Mutating a nanobody against an RpiR family transcriptional regulator

The target is an RpiR family transcriptional regulator from the Rhizobium/Agrobacterium group, possibly just one domain of it.

Target sequence: MCRILVIEEPTTFDELVDIVCASDQKLSSDQALVAKTIISTPEIMAFGTARSVADRCGTSPSTVMRLATSLGFASFRELRKLFRQHVRMTSSRSSK

Starting nanobody, numbered sequentially along the chain: EVQLVESGGGLVQAGGSLRLSCVASGIDIEGLLMAWYRQPPGNERDWVATIIGDRLYYADSVKGRFTVSRDNAKNTLYLQMNSLEPEDTATYYCWDDPPDIWGQGTLVTVSS

Folding the sequences together gives this model.
């Protein structure tokens, strides 16, 4: 069991990107594809479900759910919450 | 108290168009993250479209056929649905987050 990463959940989108870009955190090739896809197209994660994200990436909903725990989140819902946060922050910065 | 009330659902022939409305009360929707979701009979709720600020996002299945928009003066979110197909049959829900509020839904039935 990975000890420290399970305890420290990423709190920002940039922290998440750093974890994904760092060395392999037990990500399978399917999990890595999902991670890259949701980082490049955050809305599919922010507003989707494990099933809809999996369908987009050609994988299974269980792969998407396991990705969330591999990245340090308690659940898919907590991973999605971070993406919703990110989408809101991007909108705030677009004014002016 | 924040409320969202959907309307405009009904029976429509395939290939037709329908416009849904979501009237908000208790909150000013200008600039907020709002979305449309739909729940087909016997299935889970699926994402349809999102508006936040000036940005619009669409699920692949509706892109090019559906348009989300907002009228700030009427505090109303719209979903224009064109080229409807039987697969679009669902109860359509308006959603706002924060404060994570759902409407009661409006049924759209697309007949072949």
């Amino acid at each position: 069991m990975c000890r420290i990463l399970v305890i420290e959940e990423p709190t920002t989108f940039d922290e998440l990107v750093d974890i994904v870009c760092a060395s392999d955190q037990k990500l399978s090739s399917d999990q890595a594809l999902v991670a890259k896809t949701i980082i490049s197209t955050p809305e599919i994660m922010a507003f989707g479900t494990a099933r809809s994200v999996a369908d987009r990436c050609g994988t299974s909903p269980s792969t998407v759910m396991r990705l969330a725990t591999s990245l340090g989140f308690a659940s898919f819902r907590e991973l999605r919450k971070l993406f919703r946060q990110h989408v809101r922050m991007t909108s705030s910065r677009s004014s002016k | 108290e924040v409320q969202l009330v959907e309307s405009g659902g009904g029976l429509v022939q395939a290939g037709g168009s329908l416009r849904l409305s979501c009237v908000a009360s208790g909150i000013d929707i200008e600039g907020l993250l709002m979305a449309w979701y739909r729940q087909p009979p016997g299935n889970e709720r699926d994402w349809v479209a999102t508006i936040i600020g000036d940005r619009l996002y669409y699920a692949d299945s509706v892109k090019g056929r559906f348009t989300v928009s907002r009228d700030n003066a009427k505090n109303t979110l719209y979903l224009q649905m064109n080229s409807l197909e039987p697969e679009d049959t669902a109860t359509y829900y308006c959603w706002d987050d924060p404060p994570d509020i759902w409407g009661q839904g409006t049924l759209v039935t697309v007949s072949s």

Nothing was measured in the lab, so every structure and outcome here is a computed prediction.

1. With R55K and Y57S, both in CDR2, predicted binding worsened relative to the starting design. Arg55 had rested against the target's Thr90 and Ser91, whereas Lys55 formed a salt bridge with the target's Glu43. Ser57 still touched Glu43, as the tyrosine had. The new charge pair may not have repaid the loss of the arginine's packing and the aromatic ring, but the two mutations could not be judged separately.

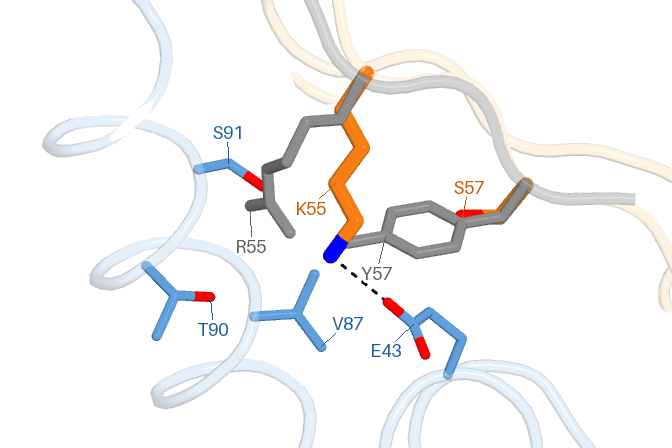
R55K and Y57S near the target's Glu43, Thr90 and Ser91, with old side chains in gray, new ones in orange and target residues in blue. In every panel, a dashed line is a polar contact in that particular model; a bond that most other predictions lack is treated as absent in the text.

2. The binder bearing T50S and Y57P in CDR2 was predicted to underperform the current lead, still the starting design. Thr50 had packed against the target's Phe47 and Tyr57 against its Glu43, but the variant could not be placed reliably. Serine lacks threonine's methyl group and proline can disrupt a strand, so either might have been responsible.

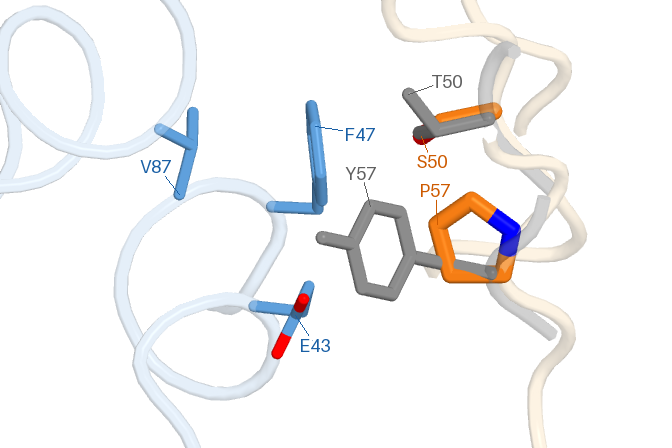
T50S and Y57P with the target's Glu43, Phe47 and Val87.

3. When P98K was assessed in CDR3, the binder outperformed the current lead in the prediction and took its place. Pro98 had only grazed the target's Arg88, while Lys98 lay against it. This brought two positive charges together, and the binder's Asp97 lost its backbone hydrogen bond to Arg88. Perhaps packing along the lysine's long aliphatic stem outweighed those costs, with the neighboring aspartate tempering the repulsion.

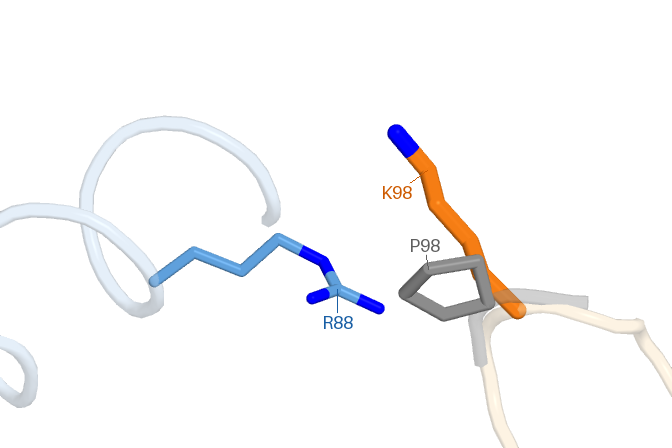
P98K beside the target's Arg88.

4. Versus the current lead, the Y57E variant was predicted to be a much weaker binder. In the lead, this CDR2 tyrosine touched the target's Glu43 and Val87. Glu57 kept only the Glu43 contact, setting one carboxylate beside another. The binder also shifted, separating its Arg55 from the target's Thr90 and its Lys98 from the target's Arg88. Repulsion and the loss of nonpolar surface plausibly both contributed.

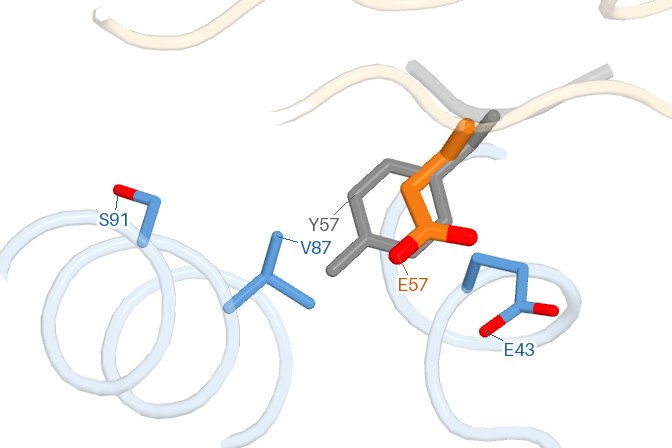
Y57E with the target's Glu43, Val87 and Ser91.

5. Two mutations were made in CDR2, I52V and R55Q, and the computed outcome was an improvement, so both were carried forward. Ile52 had touched the target's Arg88 and Ser91, and Arg55 its Thr90 and Ser91. The smaller Val52 and Gln55 each touched only Ser91, so added contacts did not explain the gain. Removing a positive charge near an arginine-rich helix may have helped, though neither mutation was tested alone.

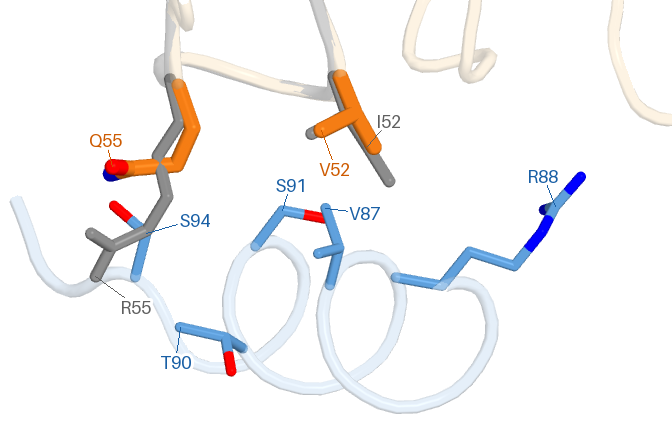
I52V and R55Q with the target's Arg88, Thr90 and Ser91.

6. Carrying L33W in CDR1, the binder formed a modelled interaction far weaker than that of the current lead. Leu33 had sat against the target's Phe47 and Arg88, and with tryptophan there no dependable binding arrangement emerged. Leucine suits both an aromatic ring and the hydrocarbon part of an arginine, and the rigid indole was probably too large for the space between them.

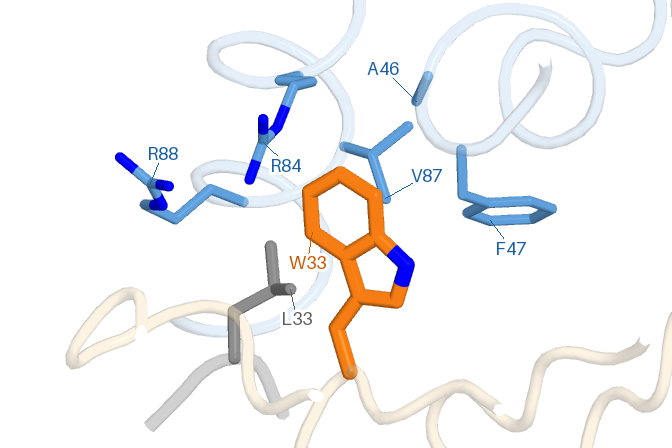
L33W among the target's Phe47, Arg84, Val87 and Arg88.

7. With D97W and K98E in CDR3, predicted binding declined. Asp97 had formed salt bridges with the target's Arg84 and Arg88, and Trp97 replaced these with packing against both arginines and the nearby Gln85. Glu98 turned the lysine's like-charge contact with Arg88 into a salt bridge. That looks attractive on paper, but an acid reaching one arginine from position 98 apparently did not substitute for one holding both from position 97.

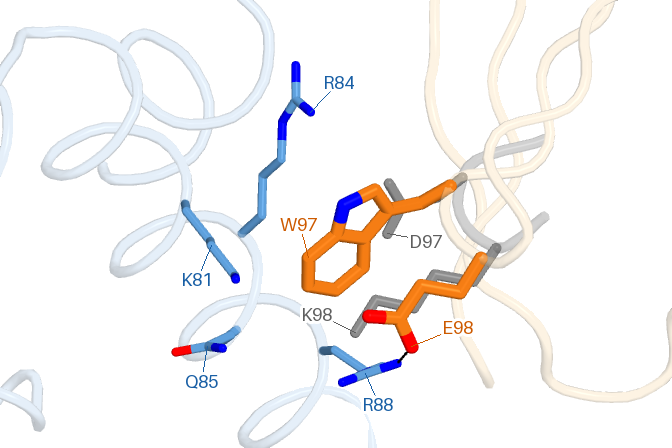
D97W and K98E with the target's Arg84, Gln85 and Arg88.

8. The binder bearing L33N in CDR1 and V52T in CDR2 fell far short of the current lead in the prediction. Leu33 had packed on the target's Phe47 and Arg88, and Val52 on its Ser91, but the variant had no reliable pose. Both mutations roughly preserved size while adding polarity. Burying polar groups without partners is costly, which could explain the result, although the share of each was unknown.

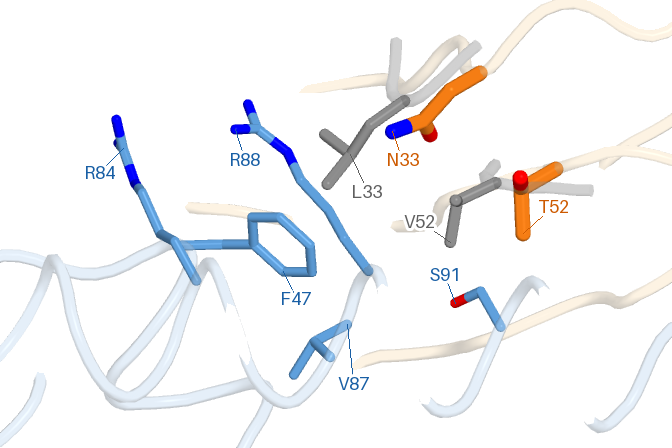
L33N and V52T with the target's Phe47, Arg88 and Ser91.

9. Y57S was assessed on its own, and the binder was computed to underperform the current lead by a wide margin. In CDR2, Tyr57 had reached both Glu43 and Val87 of the target, while serine reached only Glu43. Unlike round 1, this isolated the mutation, and it suggested that position 57 needed more bulk and nonpolar surface than a small hydroxyl side chain offers.

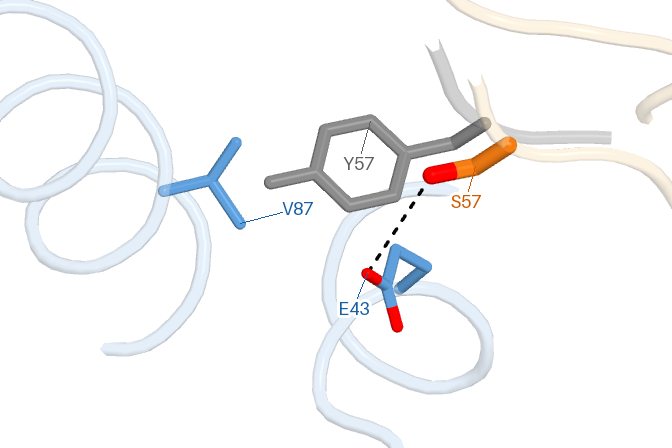
Y57S with the target's Glu43 and Val87.

10. Versus the current lead, the D54G variant was expected to be about an equally good binder. Asp54 in CDR2 had only brushed Lys96 at the target's C-terminus, and glycine made no persistent contact. Such a glancing encounter with a chain end probably contributed little, despite the opposite charges. The mutation was not kept.

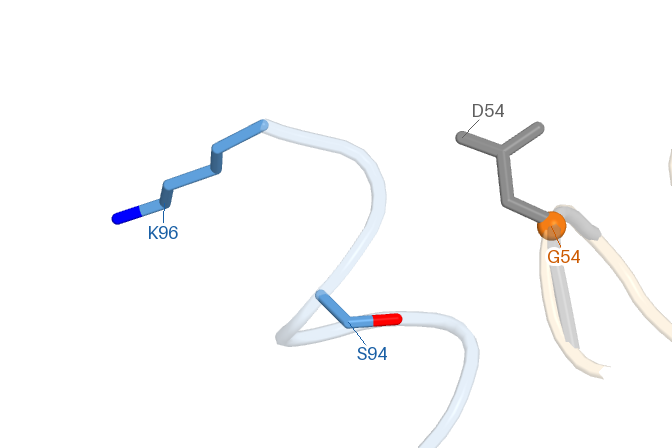
D54G near the target's Ser94 and Lys96.

11. V52I in CDR2 was combined with D97N in CDR3, and the predicted outcome was a steep decline. Ile52 added the target's Arg88 to the Ser91 contact that valine had made, and the binder's Tyr57 gained a hydrogen bond to Ser91. However, Asn97 offered only a hydrogen bond to Arg88 in place of the salt bridges to the target's Arg84 and Arg88, and the binder's Lys98 no longer packed on Arg88. Isoleucine had been workable in the starting design, making the lost charge the likelier cause.

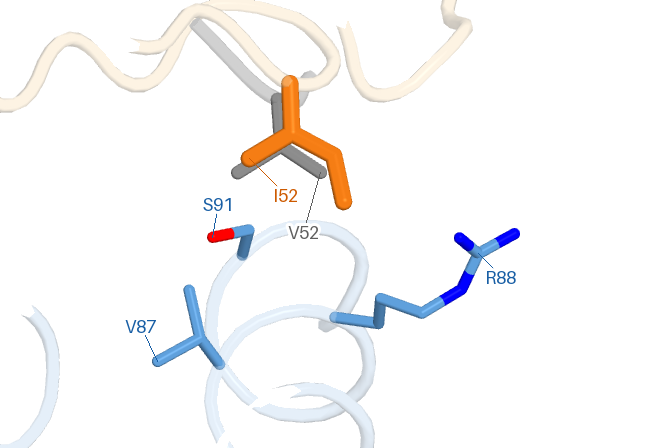
V52I with the target's Val87, Arg88 and Ser91.

12. Carrying D97G alone, the binder formed a weaker predicted interaction than the current lead did. Glycine gave up the salt bridges to the target's Arg84 and Arg88 and scarcely reached the latter. Elsewhere in CDR3, Trp95 came away from the target's Phe47 and Lys98 from Arg88. The aspartate therefore seemed both to pair with the arginines and to hold the surrounding loop in position.

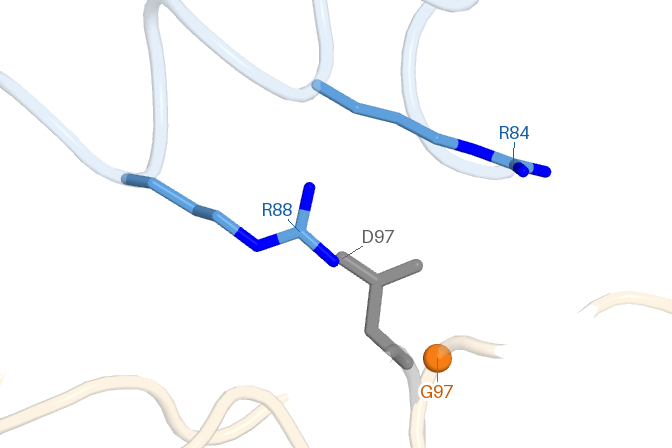
D97G with the target's Arg84 and Arg88.

13. With G53N and Y57I in CDR2, predicted binding improved, and this variant became the current lead. Gly53 had made no lasting contact, whereas Asn53 hydrogen-bonded to the target's Ser91. Ile57 kept the tyrosine's contact with the target's Glu43 but not with Val87. In the framework, Tyr37 gained packing on the target's Phe47, while Asp60 lost its salt bridge to the target's Arg56. The new hydrogen bond and a still substantial nonpolar residue at 57 made chemical sense, but neither mutation could be credited alone.

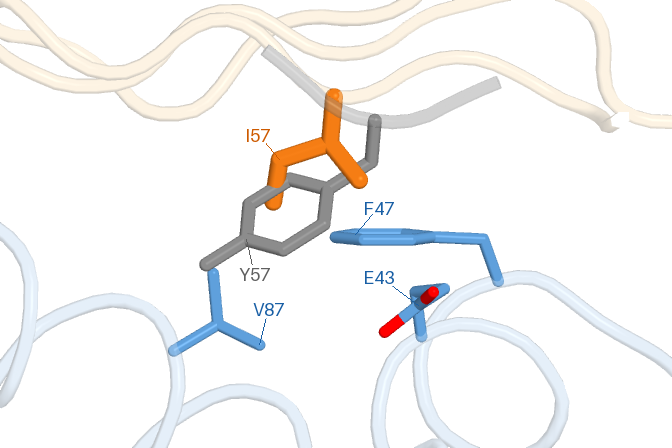
Y57I with the target's Glu43, Phe47 and Val87.

14. The binder bearing L33R in CDR1 and T50G in CDR2 was predicted to perform far below the current lead. Leu33 and Thr50 had both packed on the target's Phe47, with Leu33 also touching its Arg88, and the variant could not be docked with confidence. Arginine would bring positive charge toward Arg88, while glycine would remove a side chain from beside Phe47. Either could have undermined this patch.

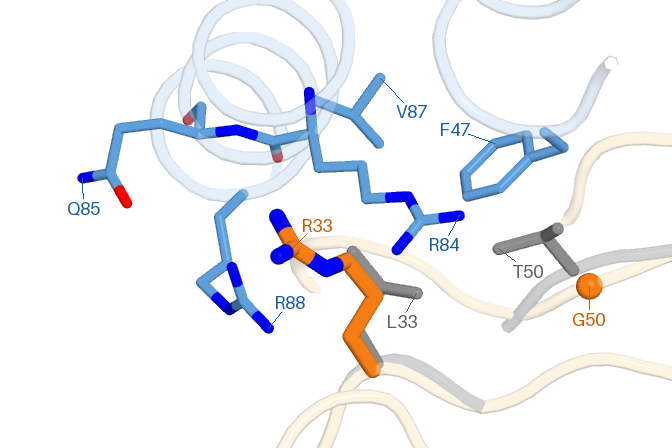
L33R and T50G laid onto the earlier design's pose, with the target's Phe47, Arg84 and Arg88.

15. When V52M in CDR2 and D97E in CDR3 were assessed, the binder greatly underperformed the current lead in the prediction. In this lead Val52 touched the target's Arg88 and Ser91, whereas Met52 touched its Val87 and Arg88. Glu97 preserved the salt bridges to the target's Arg84 and Arg88, but the pose moved. The binder's Leu33 lost Arg88, its Asn53 lost the hydrogen bond to Ser91, and its Trp95 lost the target's Phe47. One or both longer side chains probably pushed the partners out of register, even with the charge conserved.

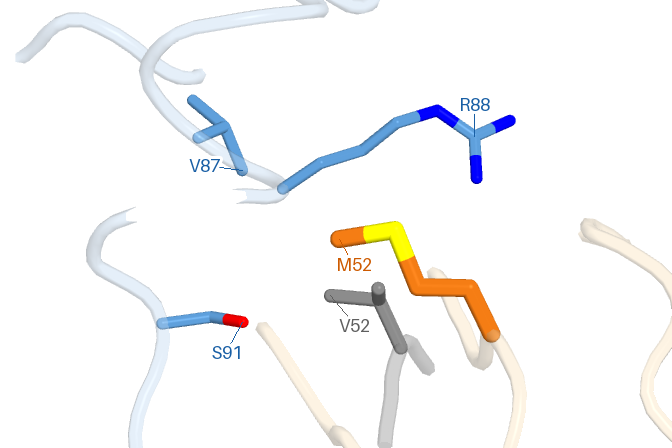
V52M with the target's Val87, Arg88 and Ser91.

16. Versus the current lead, the variant with D54E in CDR2 and D97G in CDR3 was predicted to bind far more weakly. Asp54 had just skimmed the target's Ser95, while Asp97 had bridged its Arg84 and Arg88, and no trustworthy pose was found for the variant. Given rounds 10 and 12, the loss of Asp97 was the more plausible cause, though Glu54 may have added to it.

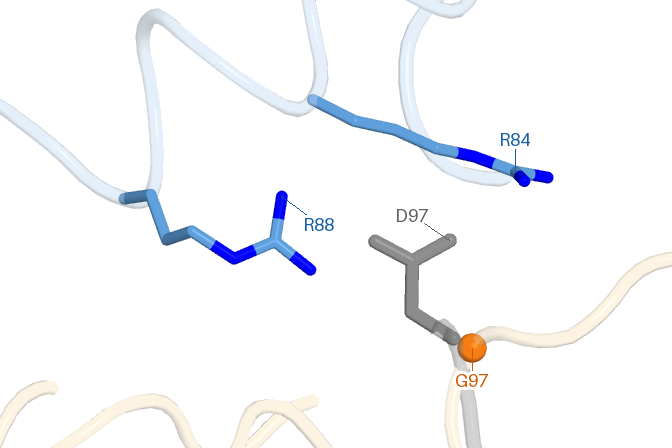
D97G laid onto the earlier design's pose, with the target's Arg84 and Arg88.

17. L33S was introduced in CDR1 along with K98G in CDR3, and the computed outcome was a large decline. Both original side chains had lain against the target's Arg88, and Leu33 also against its Phe47. The variant's placement was too uncertain to assign new contacts. Removing the lysine would relieve a like-charge pairing, but together the mutations stripped away much of the hydrocarbon around Arg88, which presumably mattered more.

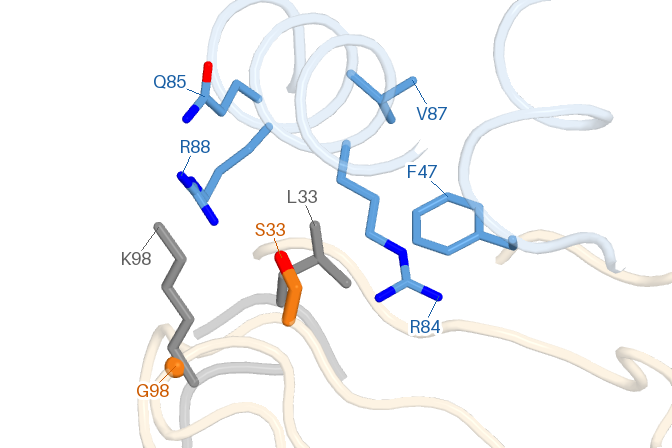
L33S and K98G with the target's Phe47, Arg84 and Arg88.

18. Carrying L33A in CDR1 and W95Y in CDR3, the binder formed a much weaker modelled interaction than the current lead. Leu33 had linked the target's Phe47 to its Arg88, and Trp95 had linked Phe47 to its Arg84. The variant settled into no convincing pose. Shrinking both side chains probably left Phe47 poorly covered, although the tyrosine's own effect could not be separated from the alanine's.

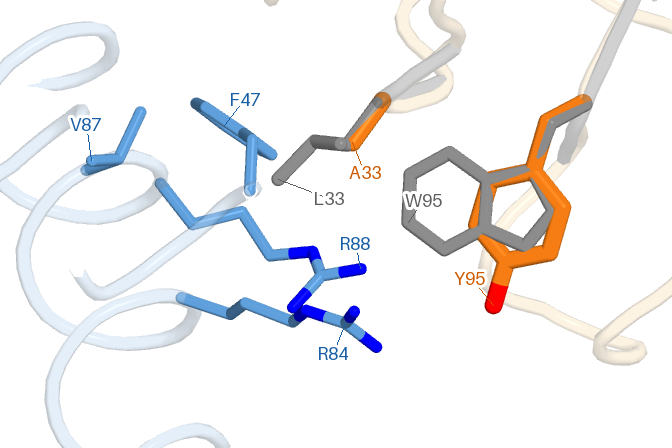
L33A and W95Y laid onto the earlier design's pose, with the target's Phe47, Arg84 and Arg88.

19. With I57V in CDR2, predicted binding worsened. Valine touched the target's Glu43 just as isoleucine had, and the framework's Asp60 even regained its salt bridge to the target's Arg56. The contacts thus did not account for the decline. Being one carbon smaller, valine may simply have filled the site less well, in keeping with the earlier result for serine.

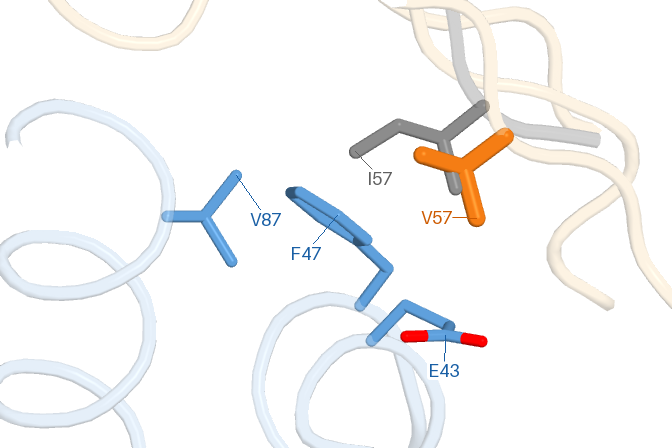
I57V with the target's Glu43, Phe47 and Val87.

The best design was the one from round 13, carrying I52V, G53N, R55Q, Y57I and P98K. It had a confidently modelled interface and was predicted to bind far better than the starting nanobody.

Final sequence: EVQLVESGGGLVQAGGSLRLSCVASGIDIEGLLMAWYRQPPGNERDWVATIVNDQLIYADSVKGRFTVSRDNAKNTLYLQMNSLEPEDTATYYCWDDKPDIWGQGTLVTVSS

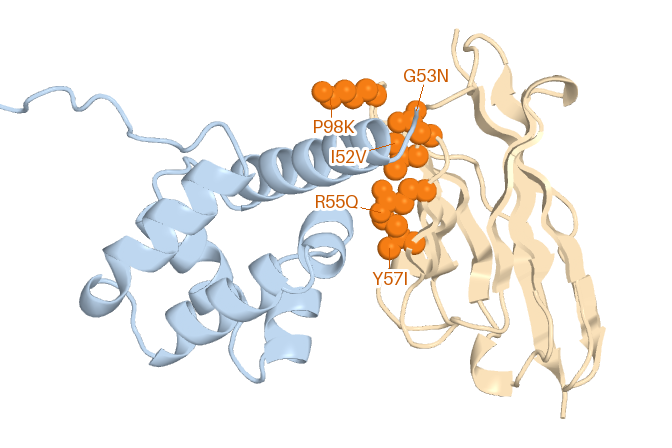
The final complex, with the target in pale blue, the binder in pale orange and the side chains that differ from the start as orange spheres.

The predictions favor a binder that surrounds the target's Phe47 with closely fitted side chains, here Leu33, Tyr37, Trp47, Thr50 and Trp95. Every variant that replaced Leu33 fared far worse, although only tryptophan was tried alone. They also favor aspartate at binder position 97, pairing with the target's Arg84 and Arg88, and prefer lysine to proline beside it at 98. In the framework, Tyr37 hydrogen-bonded to the backbone of Phe47 and Glu44 paired with the target's Arg51, but neither was varied.

In CDR2, the favored combination around the target's Ser91 was a compact valine at 52, a hydrogen-bonding asparagine at 53 and a neutral glutamine at 55, each introduced as part of a pair. Position 57, facing the target's Glu43, did best with a sizable, largely nonpolar residue such as isoleucine or tyrosine, while position 54 seemed to matter little. The predictions argue against an acid or a small side chain at 57, resizing or adding polarity at 33, removing the charge at 97, and lengthening 52 and 97 together. They give no reason to chase extra salt bridges at the expense of fit, since several variants gained one and were still predicted to bind more weakly.